The target was a B30.2/SPRY domain-containing protein from Percomorphaceae.

Target sequence: MEDWTKVCQTVERVDDLPSEPRTRAGFLKYSQEITLDPNTAQRKLRLSEGNRKVTRMREDQLHPDHPDRFTDMFQVLSRESLTGRCYWEVEWRGRGVCVSVAYKSISRAGGRDAFGFNDKSWMLECFPNSYTFYHNNIESPVSGPQSSRIGVYVDHTAGILSFYSVSETMTLLHRVNTTFTEPLHAGINIYLIGNSAEFCKLR

Starting minibinder sequence: MKSLLEQVKELVDDLKEDFAEIFERSPPNPFDIKWAEKYAILEKADELIEDAIEKGLPDSEEVEEAYNYILEVLQ

A model of the two together, with the target as the first chain:
Amino acid sequence: MEDWTKVCQTVERVDDLPSEPRTRAGFLKYSQEITLDPNTAQRKLRLSEGNRKVTRMREDQLHPDHPDRFTDMFQVLSRESLTGRCYWEVEWRGRGVCVSVAYKSISRAGGRDAFGFNDKSWMLECFPNSYTFYHNNIESPVSGPQSSRIGVYVDHTAGILSFYSVSETMTLLHRVNTTFTEPLHAGINIYLIGNSAEFCKLR
Amino acid sequence: MKSLLEQVKELVDDLKEDFAEIFERSPPNPFDIKWAEKYAILEKADELIEDAIEKGLPDSEEVEEAYNYILEVLQ
Repeated sequence: MEDWTKVCQTVERVDDLPSEPRTRAGFLKYSQEITLDPNTAQRKLRLSEGNRKVTRMREDQLHPDHPDRFTDMFQVLSRESLTGRCYWEVEWRGRGVCVSVAYKSISRAGGRDAFGFNDKSWMLECFPNSYTFYHNNIESPVSGPQSSRIGVYVDHTAGILSFYSVSETMTLLHRVNTTFTEPLHAGINIYLIGNSAEFCKLR
Repeated sequence: MKSLLEQVKELVDDLKEDFAEIFERSPPNPFDIKWAEKYAILEKADELIEDAIEKGLPDSEEVEEAYNYILEVLQ
């Protein structure tokens, strides 16, 4: 039961409910504290701010060997397993980052380790002027307002994954409706040196 | 104050450094293939910048075109 404190709360309301919340306040009811698992971080990724922030470094950060470590892609997974209804926000900085969810069983090396380029992961590539969604090697260009803050919502039971641009308003960028067969983890890919992503404290 | 040429050259150099480790992987993954096309665009920008430097033209159409290639990479 080590995941009880990280399980998203599922609440059945009295009135007719949509499959996901409609306002940021509604999403925040499912807020999830996310920390990154240092055992999964590629050697050039530095974790900081209590493992809530990841930065792409030029130099090897000398992480110990670990079987769960990504050895090729500049990727890291959250420690928390995402079940039920979960919401979190990522604040990113730089020229581009990738905000993802993945099954923990995703490969750590080889040709099937890249988020969005296999059937075990979903990824939103965020550039200053564009967003692109990837799953299973399929690229879906996404229109939406510019923001350095991305909201992510998962309803594991319903098979819903949604990405939002978060600013003064909260705008849907992309929604996935599928069947999740394994527990999900939040993930980050930071390809460009000096770029960073931080899982926000939502209180 | 940095000129447009200096700014664009720094961006190209930074981005090429970012990509340098990708093309040393074996086997390449699908993300590497996606970024190979972007790297080819960066090489076009680099050529334009080197040409502008050689000609001493820091505010030329070549420098502006190189900047537009950088914008294309970051989409």

All structures and binding outcomes described here were predicted by computation, not measured.

The first design changed binder Arg25 to Gln, Phe31 to Tyr and Trp35 to Phe. Arg25 had hydrogen-bonded to the backbone of target Asp72, Phe31 had rested against target Met73, Phe117 and Tyr191, and Trp35 against target Phe127 and Tyr191. The mutations greatly weakened predicted affinity, so the starting sequence remained the current lead. No reliable bound arrangement emerged, perhaps because a polar contact and aromatic packing were disturbed together.

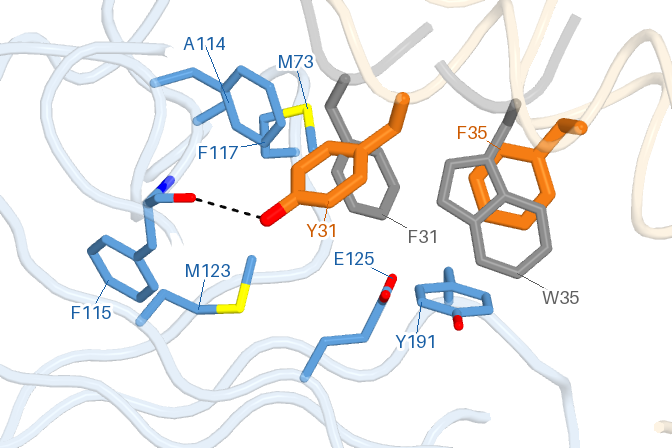
Phe31 to Tyr and Trp35 to Phe near target Met73, Phe117 and Tyr191, with old side chains gray, new ones orange and target residues blue. Only one of the repeated predictions is pictured each time, with dashes for its possible hydrogen bonds; the discussion ignores those that don't recur across predictions.

The next design combined Ile22 to Trp, Pro30 to His and Phe31 to Ile. Ile22, like Phe31, had contacted target Tyr191, while Pro30 grazed target Gly111. The computed effect on binding was unfavorable. The binder could not be placed with confidence; adding bulk at position 22 while removing it at 31 may have spoiled the fit.

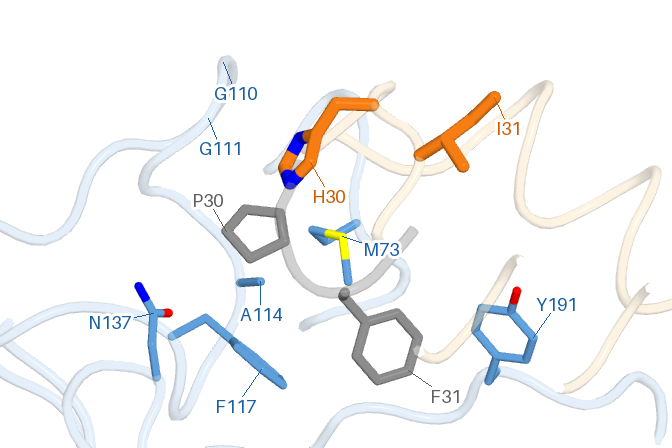
Phe31 to Ile and Pro30 to His, superimposed near target Met73, Gly111 and Phe117.

Arg25 to Phe and Leu74 to Ile altered residues lying against target Asp72 and against target Arg95 and Phe127, respectively. The pair was predicted to impair binding severely. No dependable complex was found. A rigid ring may have suited the acidic Asp72 poorly, or isoleucine's different branching may have hindered packing.

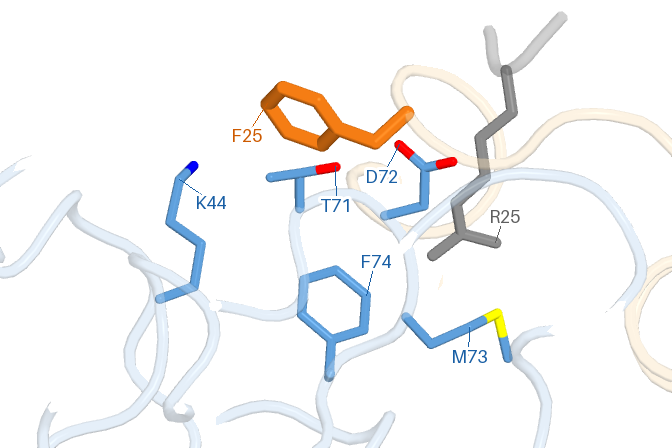
Arg25 to Phe beside target Asp72, Met73 and Phe74.

Pro30 to Ile and Val73 to Gln replaced residues that only brushed target Gly111 and Phe127, respectively. The outcome was a strongly destabilized modelled complex. Its geometry was uncertain, and such light original contacts did not explain so large a loss.

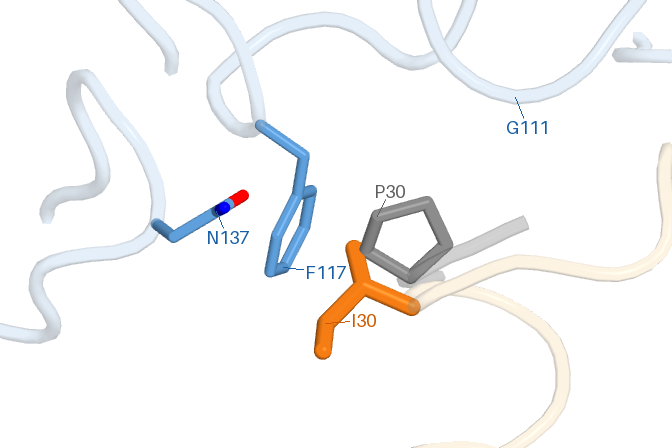
Pro30 to Ile, superimposed near target Gly111, Phe117 and Asn137.

Asp14 to Trp came with Asn29 to Arg. Asp14 had skimmed target Arg95, and Asn29, in a loop, had skimmed target Met73, Gly110 and Asp113. Predicted binding went down. Losing an acid near Arg95 might have contributed, but there was no trustworthy structure to support this.

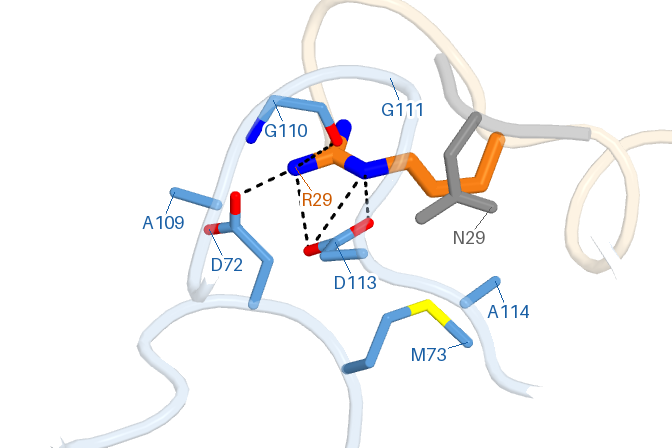
Asn29 to Arg near target Asp72, Met73, Gly110 and Asp113.

Another design paired Glu21 to Asp with Pro30 to Glu. Glu21, in the first helix, had formed salt bridges with target Lys44 and Arg56; Pro30, in the second, had scarcely reached target Gly111. The predicted result was improved binding, and this design became the current lead. Asp21 kept the salt bridges, while Glu30 settled against target Ala114 and Phe117 despite the nearby negative charge of target Asp113. Binder Phe31 also reached target Met123, and binder Lys34 hydrogen-bonded to target Tyr134. The second helix seemed better seated, although neither mutation was tested alone.

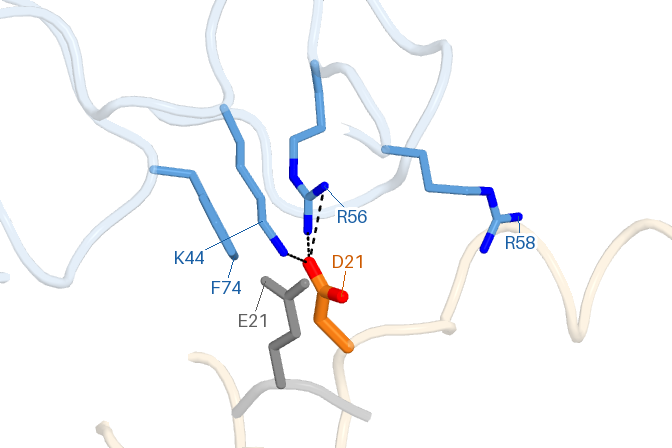
Glu21 to Asp among target Lys44, Arg56, Arg58 and Phe74.

On this background came Ile22 to Leu, Pro27 to Lys and Phe31 to Ile. Ile22 had lightly touched target Tyr191, Pro27 had no persistent partner, and Phe31 had nestled among target residues including Met73, Phe117, Met123 and Tyr191. Predicted affinity weakened sharply. No clear binding mode remained, possibly because isoleucine could not replace the ring's broad packing in this setting.

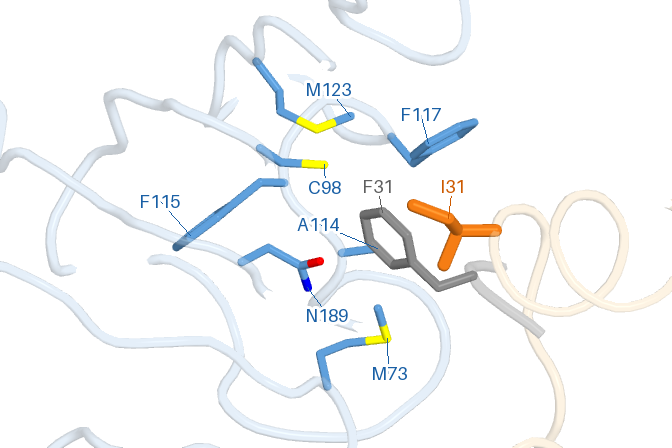
Phe31 to Ile among target Met73, Cys98, Phe117 and Met123.

Ile22 to Leu and Phe31 to Ile were then tried without the loop mutation, altering the same contacts around target Tyr191 and Phe117. The computed verdict on binding was strongly unfavorable. The binder again lacked a convincing placement, so Lys27 was not needed for the loss.

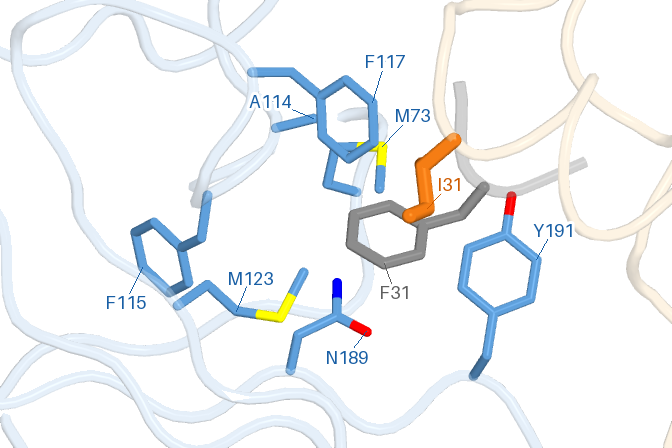
Phe31 to Ile near target Met73, Phe117, Asn189 and Tyr191.

Ala20 to Ile and Gln75 to Arg changed a residue at the fringe of target Arg58 and Ile193 and the terminal residue, which lay against target Asn129. They were expected to impair binding greatly. With no reliable structure, crowding at position 20 was only a possible cause.

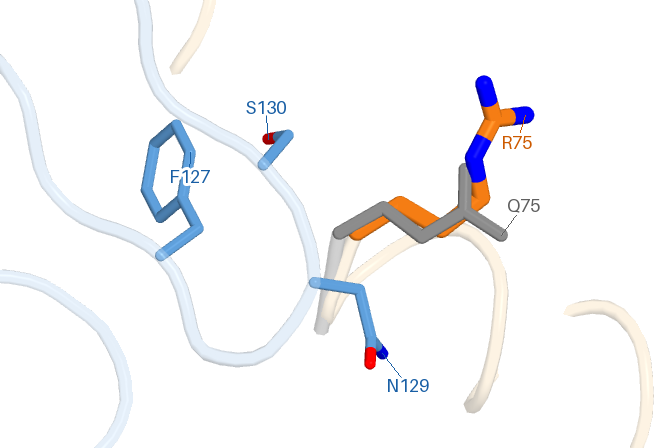
Gln75 to Arg, superimposed near target Phe127, Asn129 and Ser130.

The following design carried Leu11 to Val, Asn29 to Arg and Trp35 to Met. Leu11 had grazed target Arg95, Asn29 had hydrogen-bonded to target Asp72, and Trp35 had covered target Phe127, Tyr191 and Leu192. Together the mutations destabilized the predicted complex. Arg29 gained salt bridges with target Asp72 and Asp113, but Val11 made no lasting contact and Met35 retained only Tyr191. The new charge pairs apparently failed to compensate for lost packing.

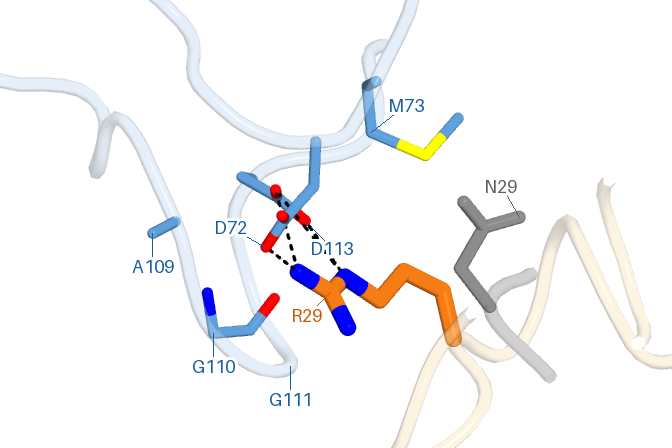
Asn29 to Arg beside target Asp72, Gly110 and Asp113.

Ala20 to Thr, Phe31 to Trp and Leu74 to His came next. Ala20 had bordered target Arg58 and Ile193, Phe31 had occupied the pocket around target Phe117, and Leu74 had leaned on target Arg95. Computed binding fell steeply. The complex was poorly defined; tryptophan may have been too large for the pocket, though the added polar groups could also have mattered.

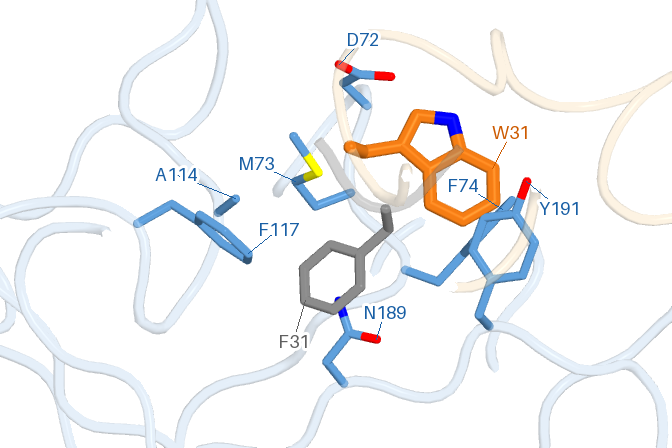
Phe31 to Trp, superimposed among target Met73, Phe117 and Tyr191.

Glu17 to Phe, Asp21 to Tyr and Gln75 to Gly were introduced together. Glu17 had formed a salt bridge with target Arg58, as had Asp21 with target Lys44 and Arg56, while Gln75 touched target Asn129. The predicted result was a large loss of binding. No credible placement was found, plausibly because uncharged rings had replaced the acids facing this basic patch.

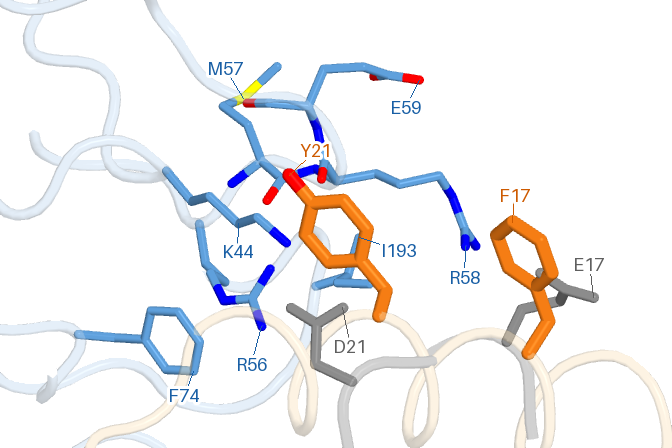
Asp21 to Tyr and Glu17 to Phe, superimposed near target Lys44, Arg56 and Arg58.

Ala20 to Leu, Asp21 to Ser and Glu24 to Leu affected the same region, including Asp21's salt bridges and Glu24's glancing contact with target Lys44. Modelled affinity was much weaker. The binding geometry was unresolved, but this design, like the previous one, suggested a need for negative charge at position 21.

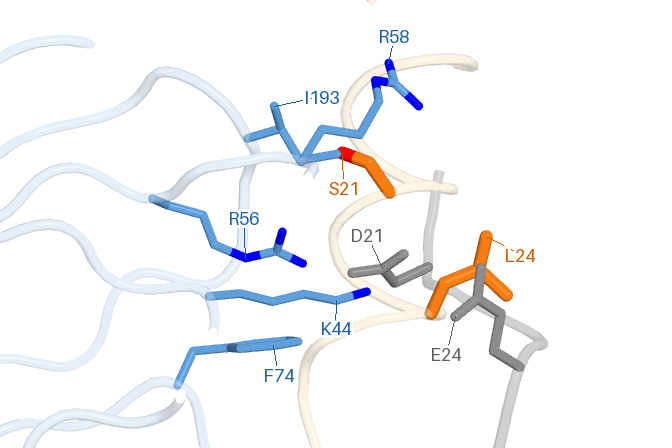
Asp21 to Ser and Glu24 to Leu, superimposed near target Lys44 and Arg56.

Leu11 to Ile, Asp18 to Ser and Ile22 to Leu all lay along the first helix. Leu11 and Ile22 had brushed target Arg95 and Tyr191, respectively. Asp18 had formed a salt bridge with Arg95 and contacted target Leu192 and Ile193. The predicted effect on binding was favorable, and all three joined the current lead. Ile11 now rested on Arg95 and Leu22 on target Phe74. Ser18 gave up the salt bridge but stayed against Leu192 and hydrogen-bonded to the Ile193 backbone. Closer packing along the helix may have outweighed the lost charge pair.

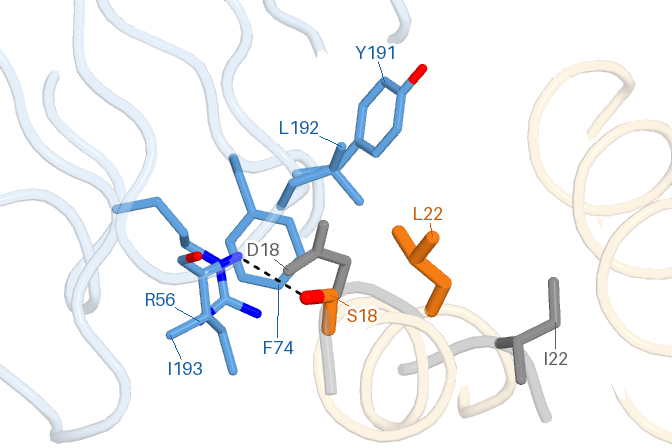
Asp18 to Ser and Ile22 to Leu, superimposed near target Phe74, Leu192 and Ile193.

Arg25 to Val, Pro28 to Gly and Glu61 to Asp were then added. Arg25 had formed salt bridges with target Asp72 and Asp113, whereas the others had no regular target partner. The mutations were predicted to improve binding and were carried forward. Val25 lay against target Asp72, Met73 and Phe74, binder Leu22 reached target Tyr191, and binder Pro27 met target Gly111 and Ala114. Compact valine probably suited this partly nonpolar surface, though flexible Gly28 might also have helped the loop settle.

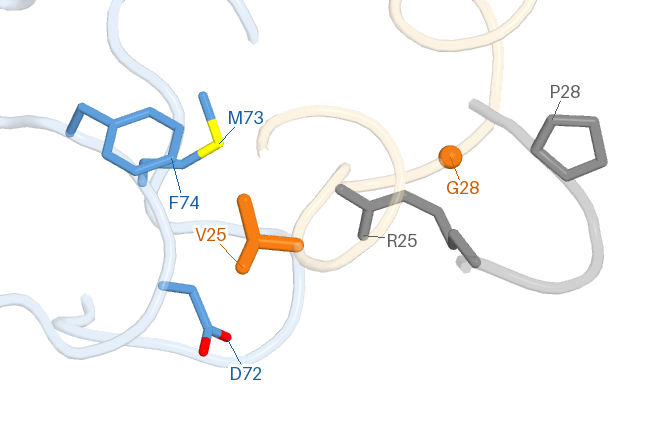
Arg25 to Val and Pro28 to Gly, superimposed with target Asp72, Met73 and Phe74 drawn.

The next design combined Ser3 to Thr, Pro27 to Lys and Phe31 to Ile. Ser3 had no stable contact, Pro27 had touched target Gly111 and Ala114, and Phe31 had engaged target Met73, Phe117 and Tyr191. Predicted stability of the complex was about unchanged, and the current lead was kept. Lys27 merely skimmed the target and Ile31 retained only Phe117, but binder Phe19 and Ser26 gained contacts with target Leu192 and Met73, respectively. These gains, or the remodelled first helix, may have made Ile31 tolerable here.

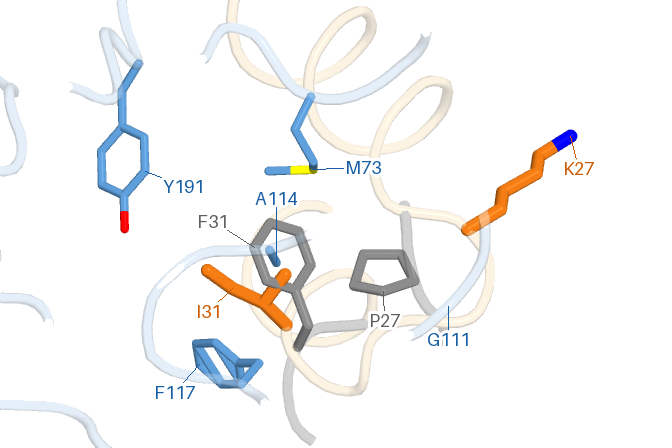
Phe31 to Ile and Pro27 to Lys near target Met73, Gly111 and Phe117.

Ser18 to Ala and Glu30 to Ala removed the hydroxyl bonded to the backbone of target Ile193 and an acid lightly touching target Phe117 and Asn137. Expected binding dropped markedly. No reliable complex formed in the model. The missing hydrogen bond was a plausible cause, but its effect could not be separated from that of losing Glu30.

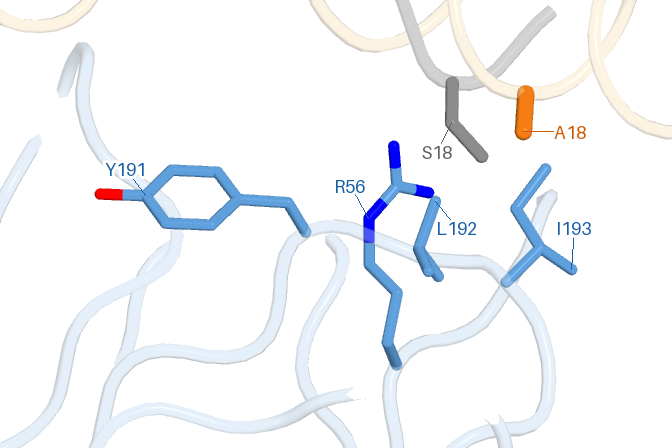
Ser18 to Ala beside target Tyr191, Leu192 and Ile193.

Ile11 to Leu, Ser18 to Glu and Glu30 to Pro altered those same contacts, along with Ile11's packing against target Arg95. The prediction was a severe loss of binding. Placement was again uncertain. Glutamate may have been too long for a site that accepted serine and aspartate, and the reversions at positions 11 and 30 may have undone earlier gains.

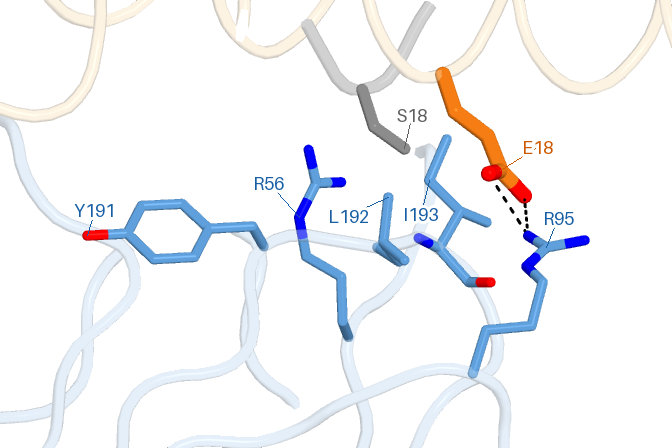
Ser18 to Glu near target Arg95, Leu192 and Ile193.

The best design overall, predicted to bind far better than the start, carried Leu11 to Ile, Asp18 to Ser, Glu21 to Asp, Ile22 to Leu, Arg25 to Val, Pro28 to Gly, Pro30 to Glu and Glu61 to Asp.

Final sequence: MKSLLEQVKEIVDDLKESFADLFEVSPGNEFDIKWAEKYAILEKADELIEDAIEKGLPDSDEVEEAYNYILEVLQ

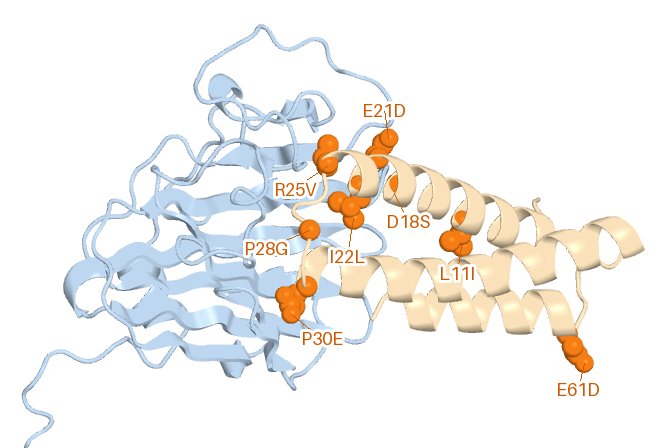
The whole final complex, with the target pale blue, the binder pale orange and side chains that differ from the start as orange spheres.

The predictions favored a first helix with acids at binder positions 14, 17 and 21 facing target Arg58, Lys44 and Arg56, and a small hydrogen-bonding residue at 18 beside the backbone of target Ile193. Moderately sized aliphatic side chains supplied the packing: Ile11 on target Arg95, Leu15 on target Leu192, and Leu22 and Val25 on target Met73 and Phe74. Beyond that helix, the favored binder kept Glu30, set Phe31 and Trp35 around target Tyr191, paired Lys34 with target Glu125, and laid Leu74 against target Arg95 and Phe127.

The predictions disfavored designs that removed the acid at 21, lost Ser18 and Glu30 together, enlarged Ala20 or shrank Trp35. Replacing Phe31 was tolerated only once, in an already improved interface. Because mutations always came in groups, these preferences were inferences from combinations, but they suggested that close packing could be worth more than additional salt bridges outside the target's Lys44, Arg56 and Arg58 patch.